Reshaping a minibinder against a bacterial glyoxalase-family enzyme

The target is a bacterial protein of the catechol 2,3-dioxygenase-like lactoylglutathione lyase family. Its site spans several strands, a short helix and the surrounding loops.

Target sequence: MIDHIGLTVADYARSRDFYARALEPLGYRMVMEVTLEETGGHYQGAGFGDRKPYFWIGSGGDGKAPTTPMHVAFVAQRRAAVDAFHAAALAAGARDNGAPGLRPEYHADYYGAFVIDPDGHNIEAVCHLPEDASR

Starting 90-residue binder: GNHLLSSEEIMEEVEKEIEDYIKEKKGKKMSSEEIKKEGRKLLAKVESKFMFIFLLAYFLREAVENGIITKKEAQEIFGELSKEGEKLPQ

Predicted structure:
Amino acid sequence: MIDHIGLTVADYARSRDFYARALEPLGYRMVMEVTLEETGGHYQGAGFGDRKPYFWIGSGGDGKAPTTPMHVAFVAQRRAAVDAFHAAALAAGARDNGAPGLRPEYHADYYGAFVIDPDGHNIEAVCHLPEDASR
Amino acid sequence: GNHLLSSEEIMEEVEKEIEDYIKEKKGKKMSSEEIKKEGRKLLAKVESKFMFIFLLAYFLREAVENGIITKKEAQEIFGELSKEGEKLPQ
């Protein structure tokens, strides 16, 4: 079980606003933020989760390159949440990388959607539940 | 111990220790050196760079809000101590 993920992002304000909008349909919100103002210009970052942060983004720390593009999949409890994730992510400026739908090549109930985030990461939401259980 | 705790449990424990320290020192002006020493002690069990940075910021924010240090002192302490957390994995 992954405990948490942290990404260094190129444009903090853009990525913060993107993830706040994209992850909301999945039940995540920004639960922590550290600003450049309060740190005297050294760092800024945000933690996203339900009660505690599980997905972190940050920018700052001298000379740190953005995280190389990778794939992250978030579990969705309902197929409707996968649909809402994809719509919200596109509205927030993501590039489409796979519309919501069944992926039976993975398994019969695999229902997923994919977007490319501001730094080129392939961000997925997936629901594993049968349609009638995911209502 | 701490090696049996999740990151969430470690964060909650450190947050409580910070809150206890801030309550004890509320309204008492402390030197930057005393706050740096306490910050290092409070954050000693933290093993994640992101968690270290956020808990450090939380500690210093609470210290400013409770009259223990100034905003300028907090910014300087953050700059110094955040470098110690750069060795940690994300």
């Amino acid at each position: 079980m992954i405990d948490h993920i942290g990404l260094t992002v190129a444009d903090y304000a853009r990525s913060r606003d993107f993830y706040a909008r994209a992850l909301e349909p999945l039940g995540y919100r920004m639960v922590m933020e550290v600003t450049l103002e309060e740190t005297g210009g050294h760092y800024q970052g945000a933690g996203f989760g339900d009660r505690k942060p599980y997905f972190w983004i940050g920018s700052g720390g001298d000379g740190k390159a953005p995280t190389t593009p990778m794939h992250v999949a978030f579990v969705a409890q309902r197929r409707a949440a996968v649909d809402a994730f994809h719509a919200a992510a596109l509205a927030a400026g993501a590039r489409d990388n796979g519309a919501p739908g069944l992926r039976p090549e993975y398994h019969a109930d695999y229902y997923g959607a994919f977007v490319i985030d501001p730094d080129g990461h392939n961000i997925e939401a997936v629901c594993h539940l049968p349609e009638d259980a995911s209502r | 111990g701490n090696h049996l705790l999740s990151s969430e449990e470690i964060m909650e424990e450190v947050e409580k220790e910070i809150e206890d320290y801030i309550k004890e020192k509320k309204g008492k002006k402390m030197s930057s050196e005393e706050i740096k020493k306490e910050g290092r002690k409070l954050l000693a069990k933290v093993e994640s760079k992101f968690m270290f940075i956020f808990l450090l910021a939380y500690f210093l924010r609470e210290a400013v809000e409770n009259g223990i240090i100034t905003k300028k002192e907090a910014q300087e302490i953050f700059g110094e101590l955040s470098k110690e957390g750069e060795k940690l994995p994300q």

All structures and outcomes here are computed predictions, untested in the laboratory. Substitutions are always in the binder, and each variant is built from and compared with the best design so far.

The first variant is Glu12→Asp/Ile53→Leu/Glu86→Gln. Glu12 grazes target Arg51 and Lys52, Ile53 rests on target Tyr43, and Glu86 skims target Gly61. The variant outperforms the start in silico and is carried forward. Asp12 forms salt bridges with both basic residues, Leu53 keeps the tyrosine contact, and Gln86 settles against target Gly61 and Asp62. Better charge pairing and one less acid near Asp62 may both help.

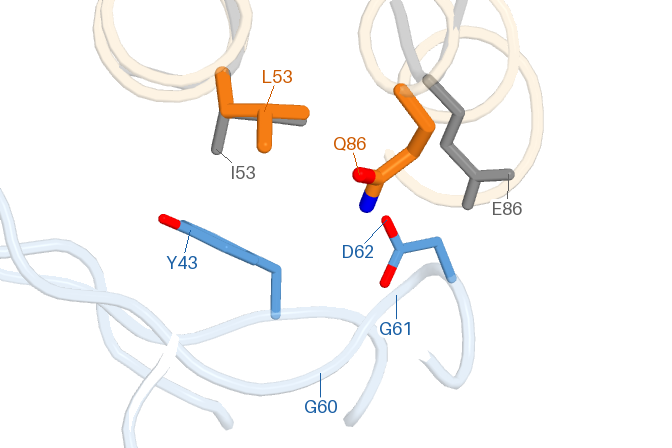
Glu86→Gln and Ile53→Leu near target Tyr43, Gly61 and Asp62, with old side chains gray, new ones orange and target residues blue. Only one of the repeated predictions is pictured each time, with dashes for its possible hydrogen bonds; the text follows the consensus of the predictions, so the two can differ.

In Ser7→Gly/Glu8→Met/Gln86→Met, Ser7 starts out hydrogen-bonded to target Asp3 and His4, Glu8 paired with target Arg51, and Gln86 against target Gly61 and Asp62. Predicted binding is essentially unchanged, and the variant is not kept. Met8 lies against target His4, Lys52 and Tyr54, perhaps offsetting the lost polar contacts.

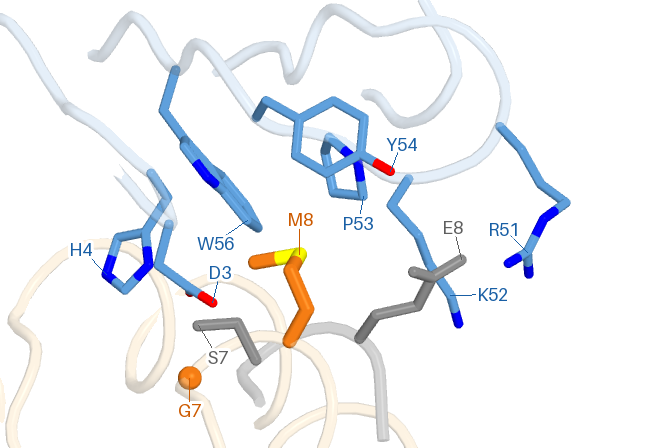
Glu8→Met and Ser7→Gly beside target Asp3, His4, Arg51 and Lys52.

Leu53→Ile/Gln75→Glu/Phe78→Gln alters the leucine on target Tyr43, a glutamine bonded to the backbone of target Glu37, and a phenylalanine against target Thr39, His42 and Tyr43. It falls far behind in the prediction, with no reliable binding arrangement. Losing the ring and adding an acid near target Glu37 are both plausible causes.

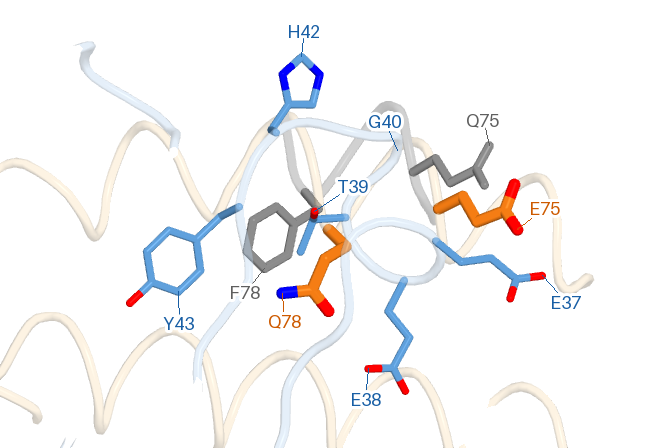
Gln75→Glu and Phe78→Gln with target Glu37, Thr39, His42 and Tyr43.

Glu8→His/Asp12→Asn/Lys49→Arg changes the acids paired with target Arg51 and Lys52, and a lysine paired with target Asp62. The prediction is level, so the best design so far stays. His8 hydrogen-bonds to target Asp3 and the Pro53 backbone, Asn12 bonds to target Lys52, and Arg49 keeps its salt bridge. Hydrogen bonds can apparently stand in for charge pairs here.

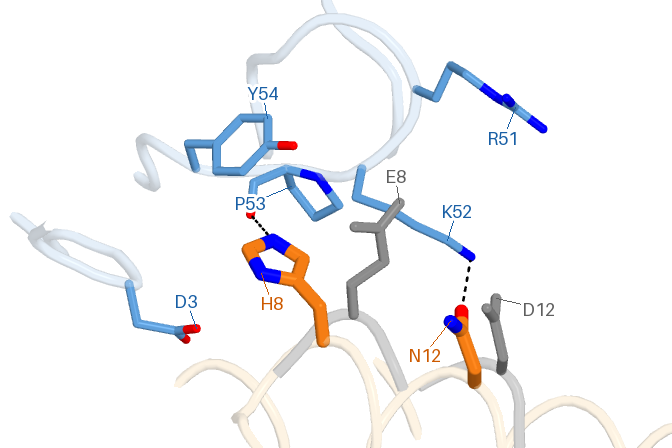
Glu8→His and Asp12→Asn near target Asp3, Arg51, Lys52 and Pro53.

Next comes Gly1→Asn/Met11→Gln/Phe54→His. Gly1 has no lasting target contact, Met11 touches target Met32, Pro53 and Trp56, and Phe54 sits among target Met32, Val34, Trp56 and their neighbors. This is a predicted gain and becomes the best design so far. Asn1 remains free and Gln11 lies against target Lys52. His54 keeps the old ring's contacts and adds a hydrogen bond to target Tyr43, a likely benefit, though it is not tested alone.

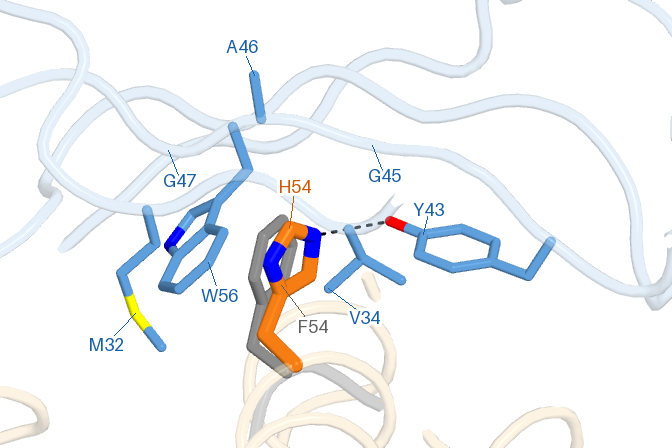
Phe54→His among target Met32, Val34, Tyr43 and Trp56.

Gln11→Pro/Leu53→Phe replaces residues touching target Lys52 and Tyr43, respectively. A large predicted loss follows. Phe53 still meets the tyrosine, but the binder shifts, Pro11 makes no lasting contact, and Ser7 releases target Asp3. Proline lacks the backbone hydrogen a helix needs and may distort the first helix.

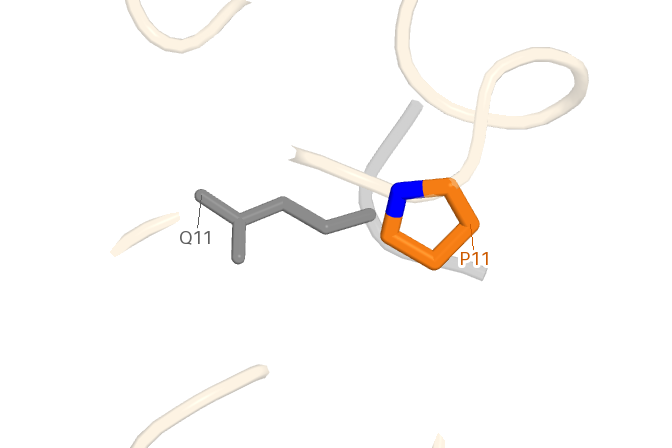
Gln11→Pro with the old binder laid onto the new pose and no target residue close enough to draw.

Phe50→Leu/Phe78→Lys exchanges Phe50, nestled against target Gly6, Leu7, Tyr43, Trp56, Ile57 and Gly58, and Phe78, beside target His42 and Tyr43. The variant badly underperforms in silico and finds no dependable pose. Leucine probably underfills the first site, while lysine brings charge to a spot that held a nonpolar ring.

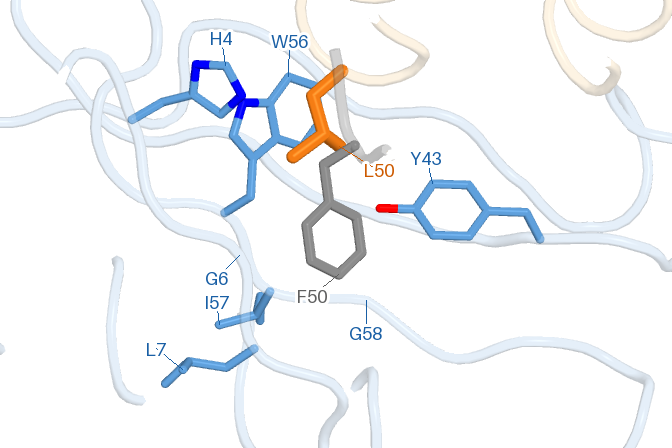
Phe50→Leu near target Gly6, Tyr43, Trp56 and Gly58.

In Gln11→Met/Glu15→Tyr, both old residues meet target Lys52, Glu15 through a salt bridge. The prediction hardly moves, and neither substitution is retained. Met11 regains target Met32, Pro53 and Trp56, while Tyr15 only brushes the surface. The effects may cancel, or both may be small.

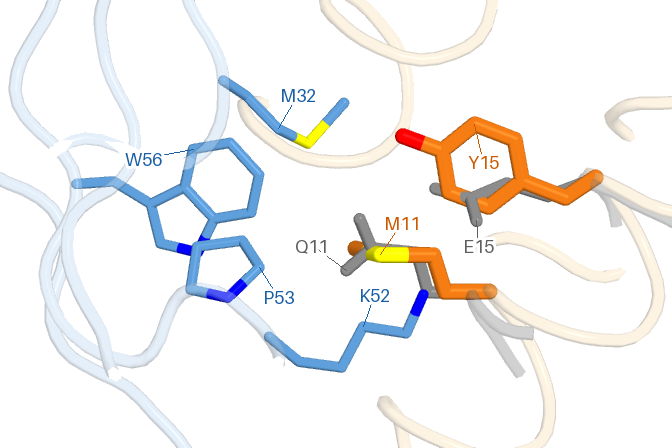
Gln11→Met and Glu15→Tyr by target Met32, Lys52, Pro53 and Trp56.

Arg61→Glu/Phe78→Tyr/Gly79→Ser changes an arginine bound to target Glu38 and the Glu33 backbone, the ring against target Thr39, His42 and Tyr43, and a glycine just reaching target His42. It is predicted to weaken binding greatly, leaving no trustworthy pose. Reversing the charge facing Glu38 likely causes repulsion, and the added hydroxyls may not fit.

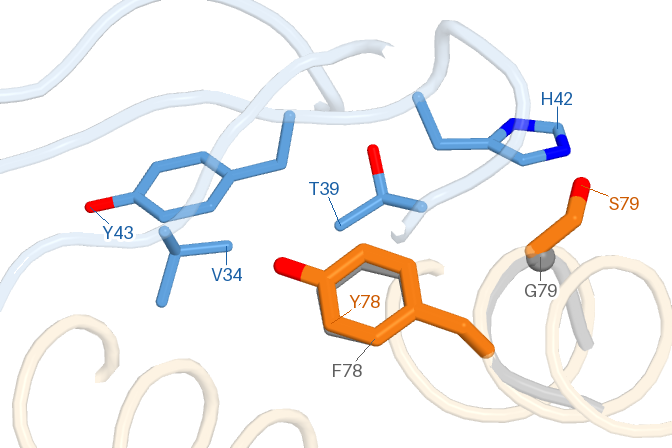
Phe78→Tyr and Gly79→Ser, laid onto the earlier design's pose, near target Thr39, His42 and Tyr43.

Before Ser7→Gln/Met51→Trp/Gln75→Ser, Ser7 bonds to target Asp3, Met51 grazes target Trp56, and Gln75 bonds to the target Glu37 backbone while lying along Thr39 and Gly40. The variant comes out far behind in the prediction. Trp51 reaches target Met32, Pro53 and Trp56, but Gln7 and Ser75 both lose the hydrogen bonds. Extra bulk apparently cannot make up for them.

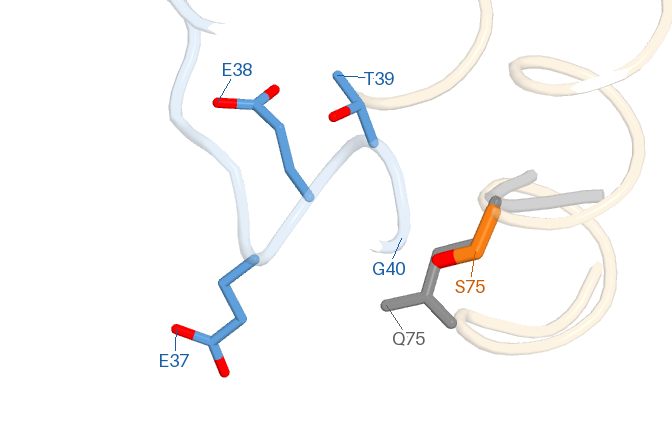
Gln75→Ser beside target Glu37, Glu38, Thr39 and Gly40.

Gln11→Tyr/His54→Gly/Gln86→Tyr replaces the glutamine at target Lys52, the histidine bonded to target Tyr43, and a glutamine bonded to the target Gly61 backbone. The predicted loss is large. Both tyrosines touch the target, though Tyr86 lacks the hydrogen bond. Gly54 leaves its pocket nearly empty and may also loosen the helix.

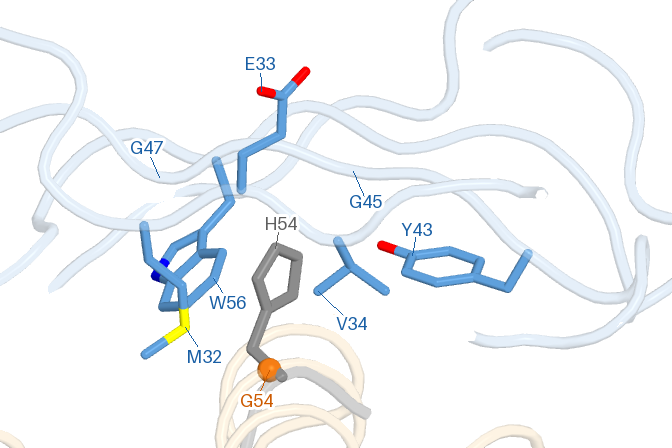
Trading His54 for Gly among target Met32, Val34, Tyr43 and Trp56.

Asp12→Ser/Phe50→Tyr/Phe78→Trp alters the acid paired with target Arg51 and Lys52, and the rings flanking target Tyr43. It underperforms by a wide margin in silico. Ser12 bonds to target Lys52, Tyr50 bonds to the target Leu7 backbone but loses Ile57, and Trp78 trades target His42 for Val34. The larger rings may fit poorly, so aromatic character alone seems insufficient.

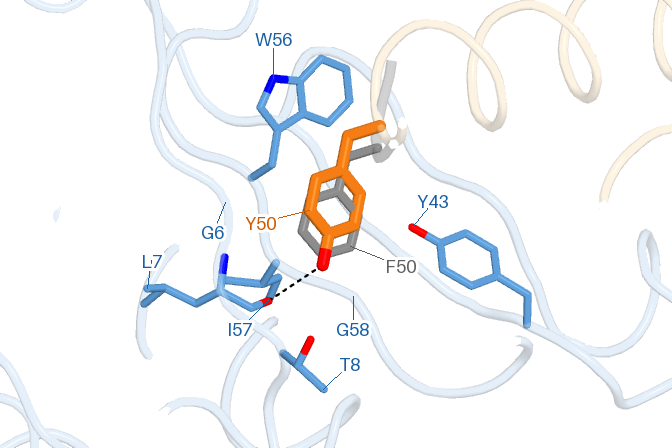
Phe50→Tyr with target Gly6, Leu7, Trp56 and Ile57.

In Asp12→Pro/Glu15→Pro/Ala57→Lys, both acids originally pair with target Lys52, and Ala57 touches target Val34. The prediction is far poorer, with no credible complex. The prolines probably disrupt the first helix, and lysine may be too long for the alanine's space.

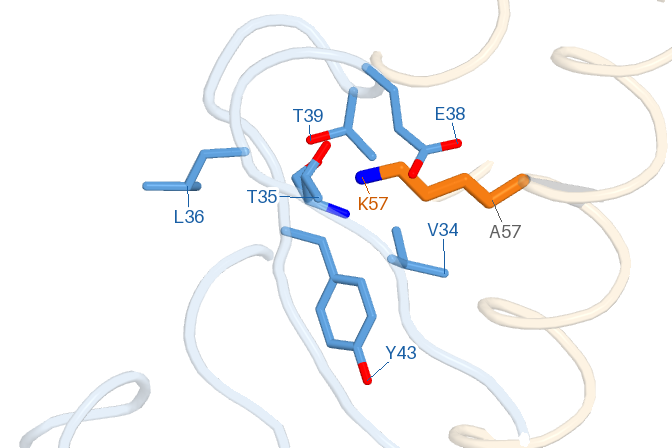
Ala57→Lys, laid onto the earlier design's pose, near target Val34, Glu38 and Thr39.

Ser7→Lys/Arg61→Ser changes the serine bonded to target Asp3 and the arginine holding target Glu33 and Glu38. Predicted binding weakens sharply. Lys7 lies against target Asp3 and His4 without forming a salt bridge, and Ser61 hardly reaches Glu38. Losing polar anchors at both sites is the likely cost.

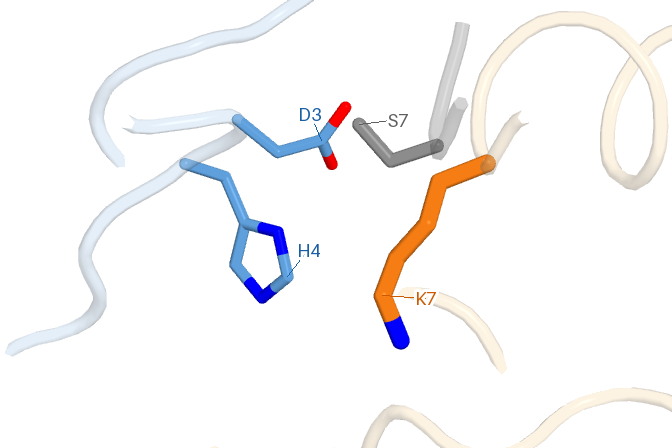
Ser7→Lys beside target Asp3 and His4.

Phe50→Leu/Leu53→Val/Gly79→Leu involves the ring lying across the target's strands, the leucine on target Tyr43, and the glycine near target His42. It trails far behind in silico. Val53 retains Tyr43 and Leu79 meets His42, but Leu50 touches only target Trp56. This suggests that a flat ring is needed to cover the surface at target Gly6 and Gly58.

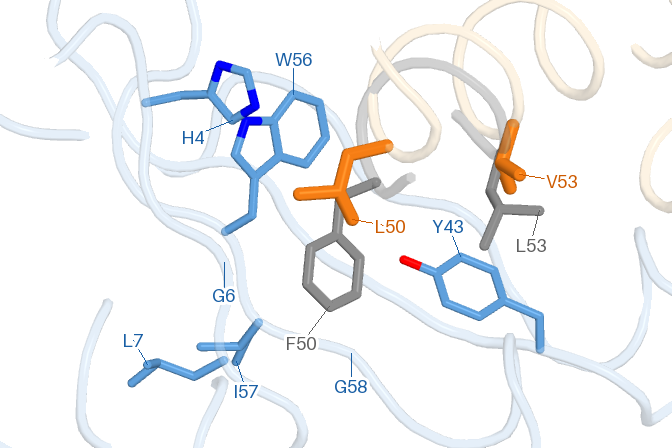
Phe50→Leu and Leu53→Val with target Gly6, Tyr43, Trp56 and Gly58.

Met51→Thr/Gln75→Ser swaps a light contact with target Trp56 and the residue bonded to the target Glu37 backbone. The result is a predicted loss. Thr51 remains marginal, while Ser75 loses the bond and only skims target Thr39 and Gly40. Serine again looks too short, although threonine may contribute.

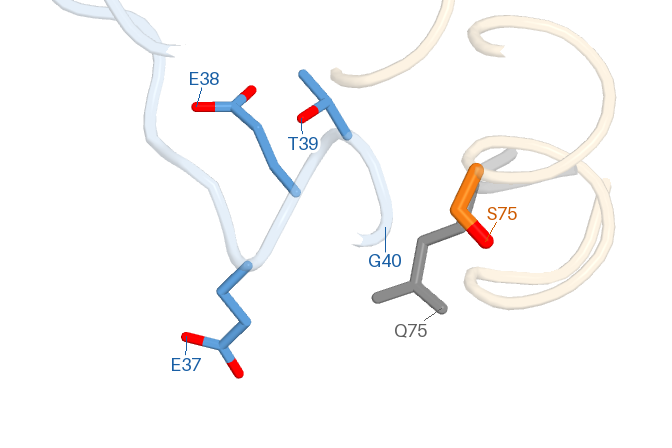
Gln75→Ser near target Glu37, Thr39 and Gly40.

In Ser6→Lys/Leu53→Ile, Ser6 is just within reach of target Asp3 and Leu53 rests on target Tyr43. The variant comes out behind in the prediction. Both contacts persist, but binder Phe50 loses target Tyr43 and Gly58. Isoleucine branches close to the backbone and may unsettle that ring, consistent with the earlier gain that included leucine.

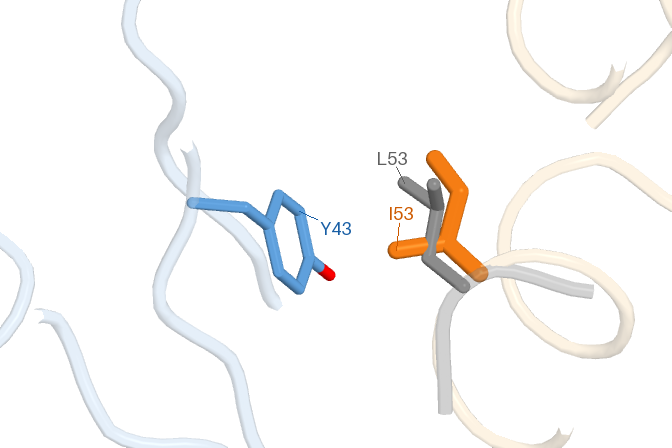
Leu53→Ile against target Tyr43.

Glu8→Ala/Met51→Leu replaces the acid touching target Arg51 and Lys52 and the methionine grazing target Trp56. It is predicted to strengthen binding and becomes the best design so far. Leu51 sits against Trp56, Ala8 keeps Lys52, and Ser7 bonds to target His4, although the salt bridges from Glu8, Asp12 and Glu15 are partly lost. Closer nonpolar packing and alanine's preference for helices may outweigh those pairs.

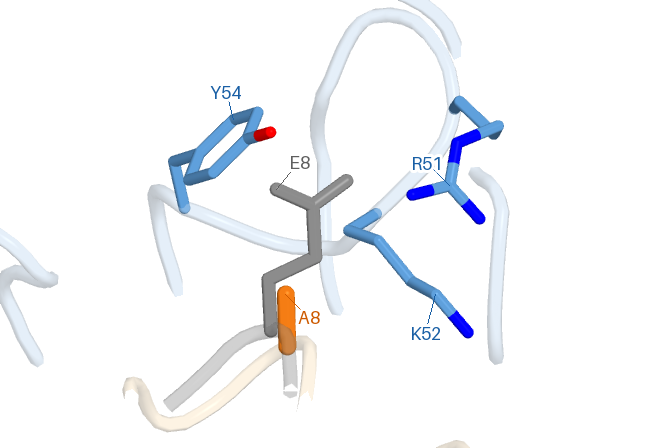
Glu8→Ala near target Arg51, Lys52 and Tyr54.

Gln11→Tyr/Asp12→Tyr/Lys49→Arg changes a glutamine now only brushing the target, the acid paired with target Lys52, and the lysine paired with target Asp62. It underperforms heavily in silico. Tyr11 meets target Met32, Pro53 and Trp56, Arg49 adds a bond to the target Gly60 backbone, and Tyr12 loses the salt bridge. Since arginine was tolerated earlier, the tyrosines are the likelier cause.

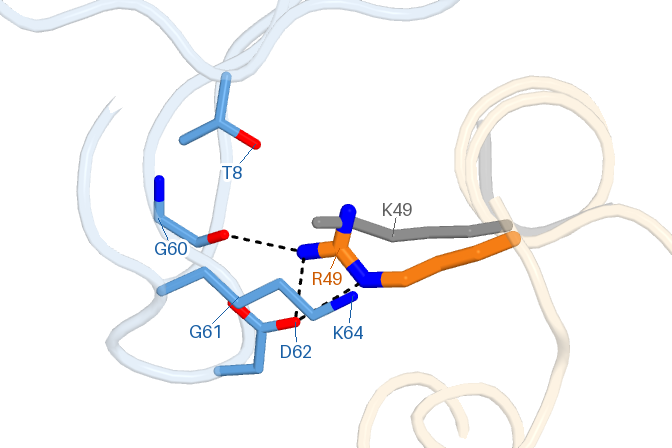
Lys49→Arg beside target Gly60, Asp62 and Lys64.

The best design overall carries Gly1→Asn/Glu8→Ala/Met11→Gln/Glu12→Asp/Met51→Leu/Ile53→Leu/Phe54→His/Glu86→Gln. It far outperforms the start in silico, and its interface is predicted with confidence.

Final sequence: NNHLLSSAEIQDEVEKEIEDYIKEKKGKKMSSEEIKKEGRKLLAKVESKFLFLHLLAYFLREAVENGIITKKEAQEIFGELSKEGQKLPQ

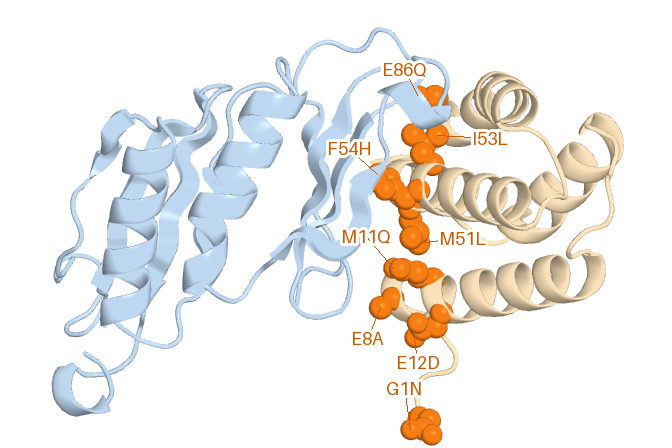
The final complex, with the target pale blue, the binder pale orange and side chains that differ from the start as orange spheres.

Because substitutions came in groups, individual preferences remain inferences. The predictions favor a core of rings around target Tyr43 and Trp56: phenylalanine at binder positions 50 and 78, and at 54 a ring such as histidine, which can also hydrogen-bond. Leucines at 51 and 53 and a small alanine at 57 complete that core.

Around it, the predictions favor binder Ser7 at target Asp3 and His4, Arg61 at target Glu38, Gln75 reaching the target Glu37 backbone, and neutral Gln86 near target Asp62. Binder position 12 suits a short polar residue facing target Lys52, position 49 accepts lysine or arginine, and position 8 needs no charge. They disfavor prolines in the first helix, tyrosine at 11, shortened side chains at 61 and 75, acids facing the target's acidic helix, emptying the pocket at 54, and replacing either core phenylalanine.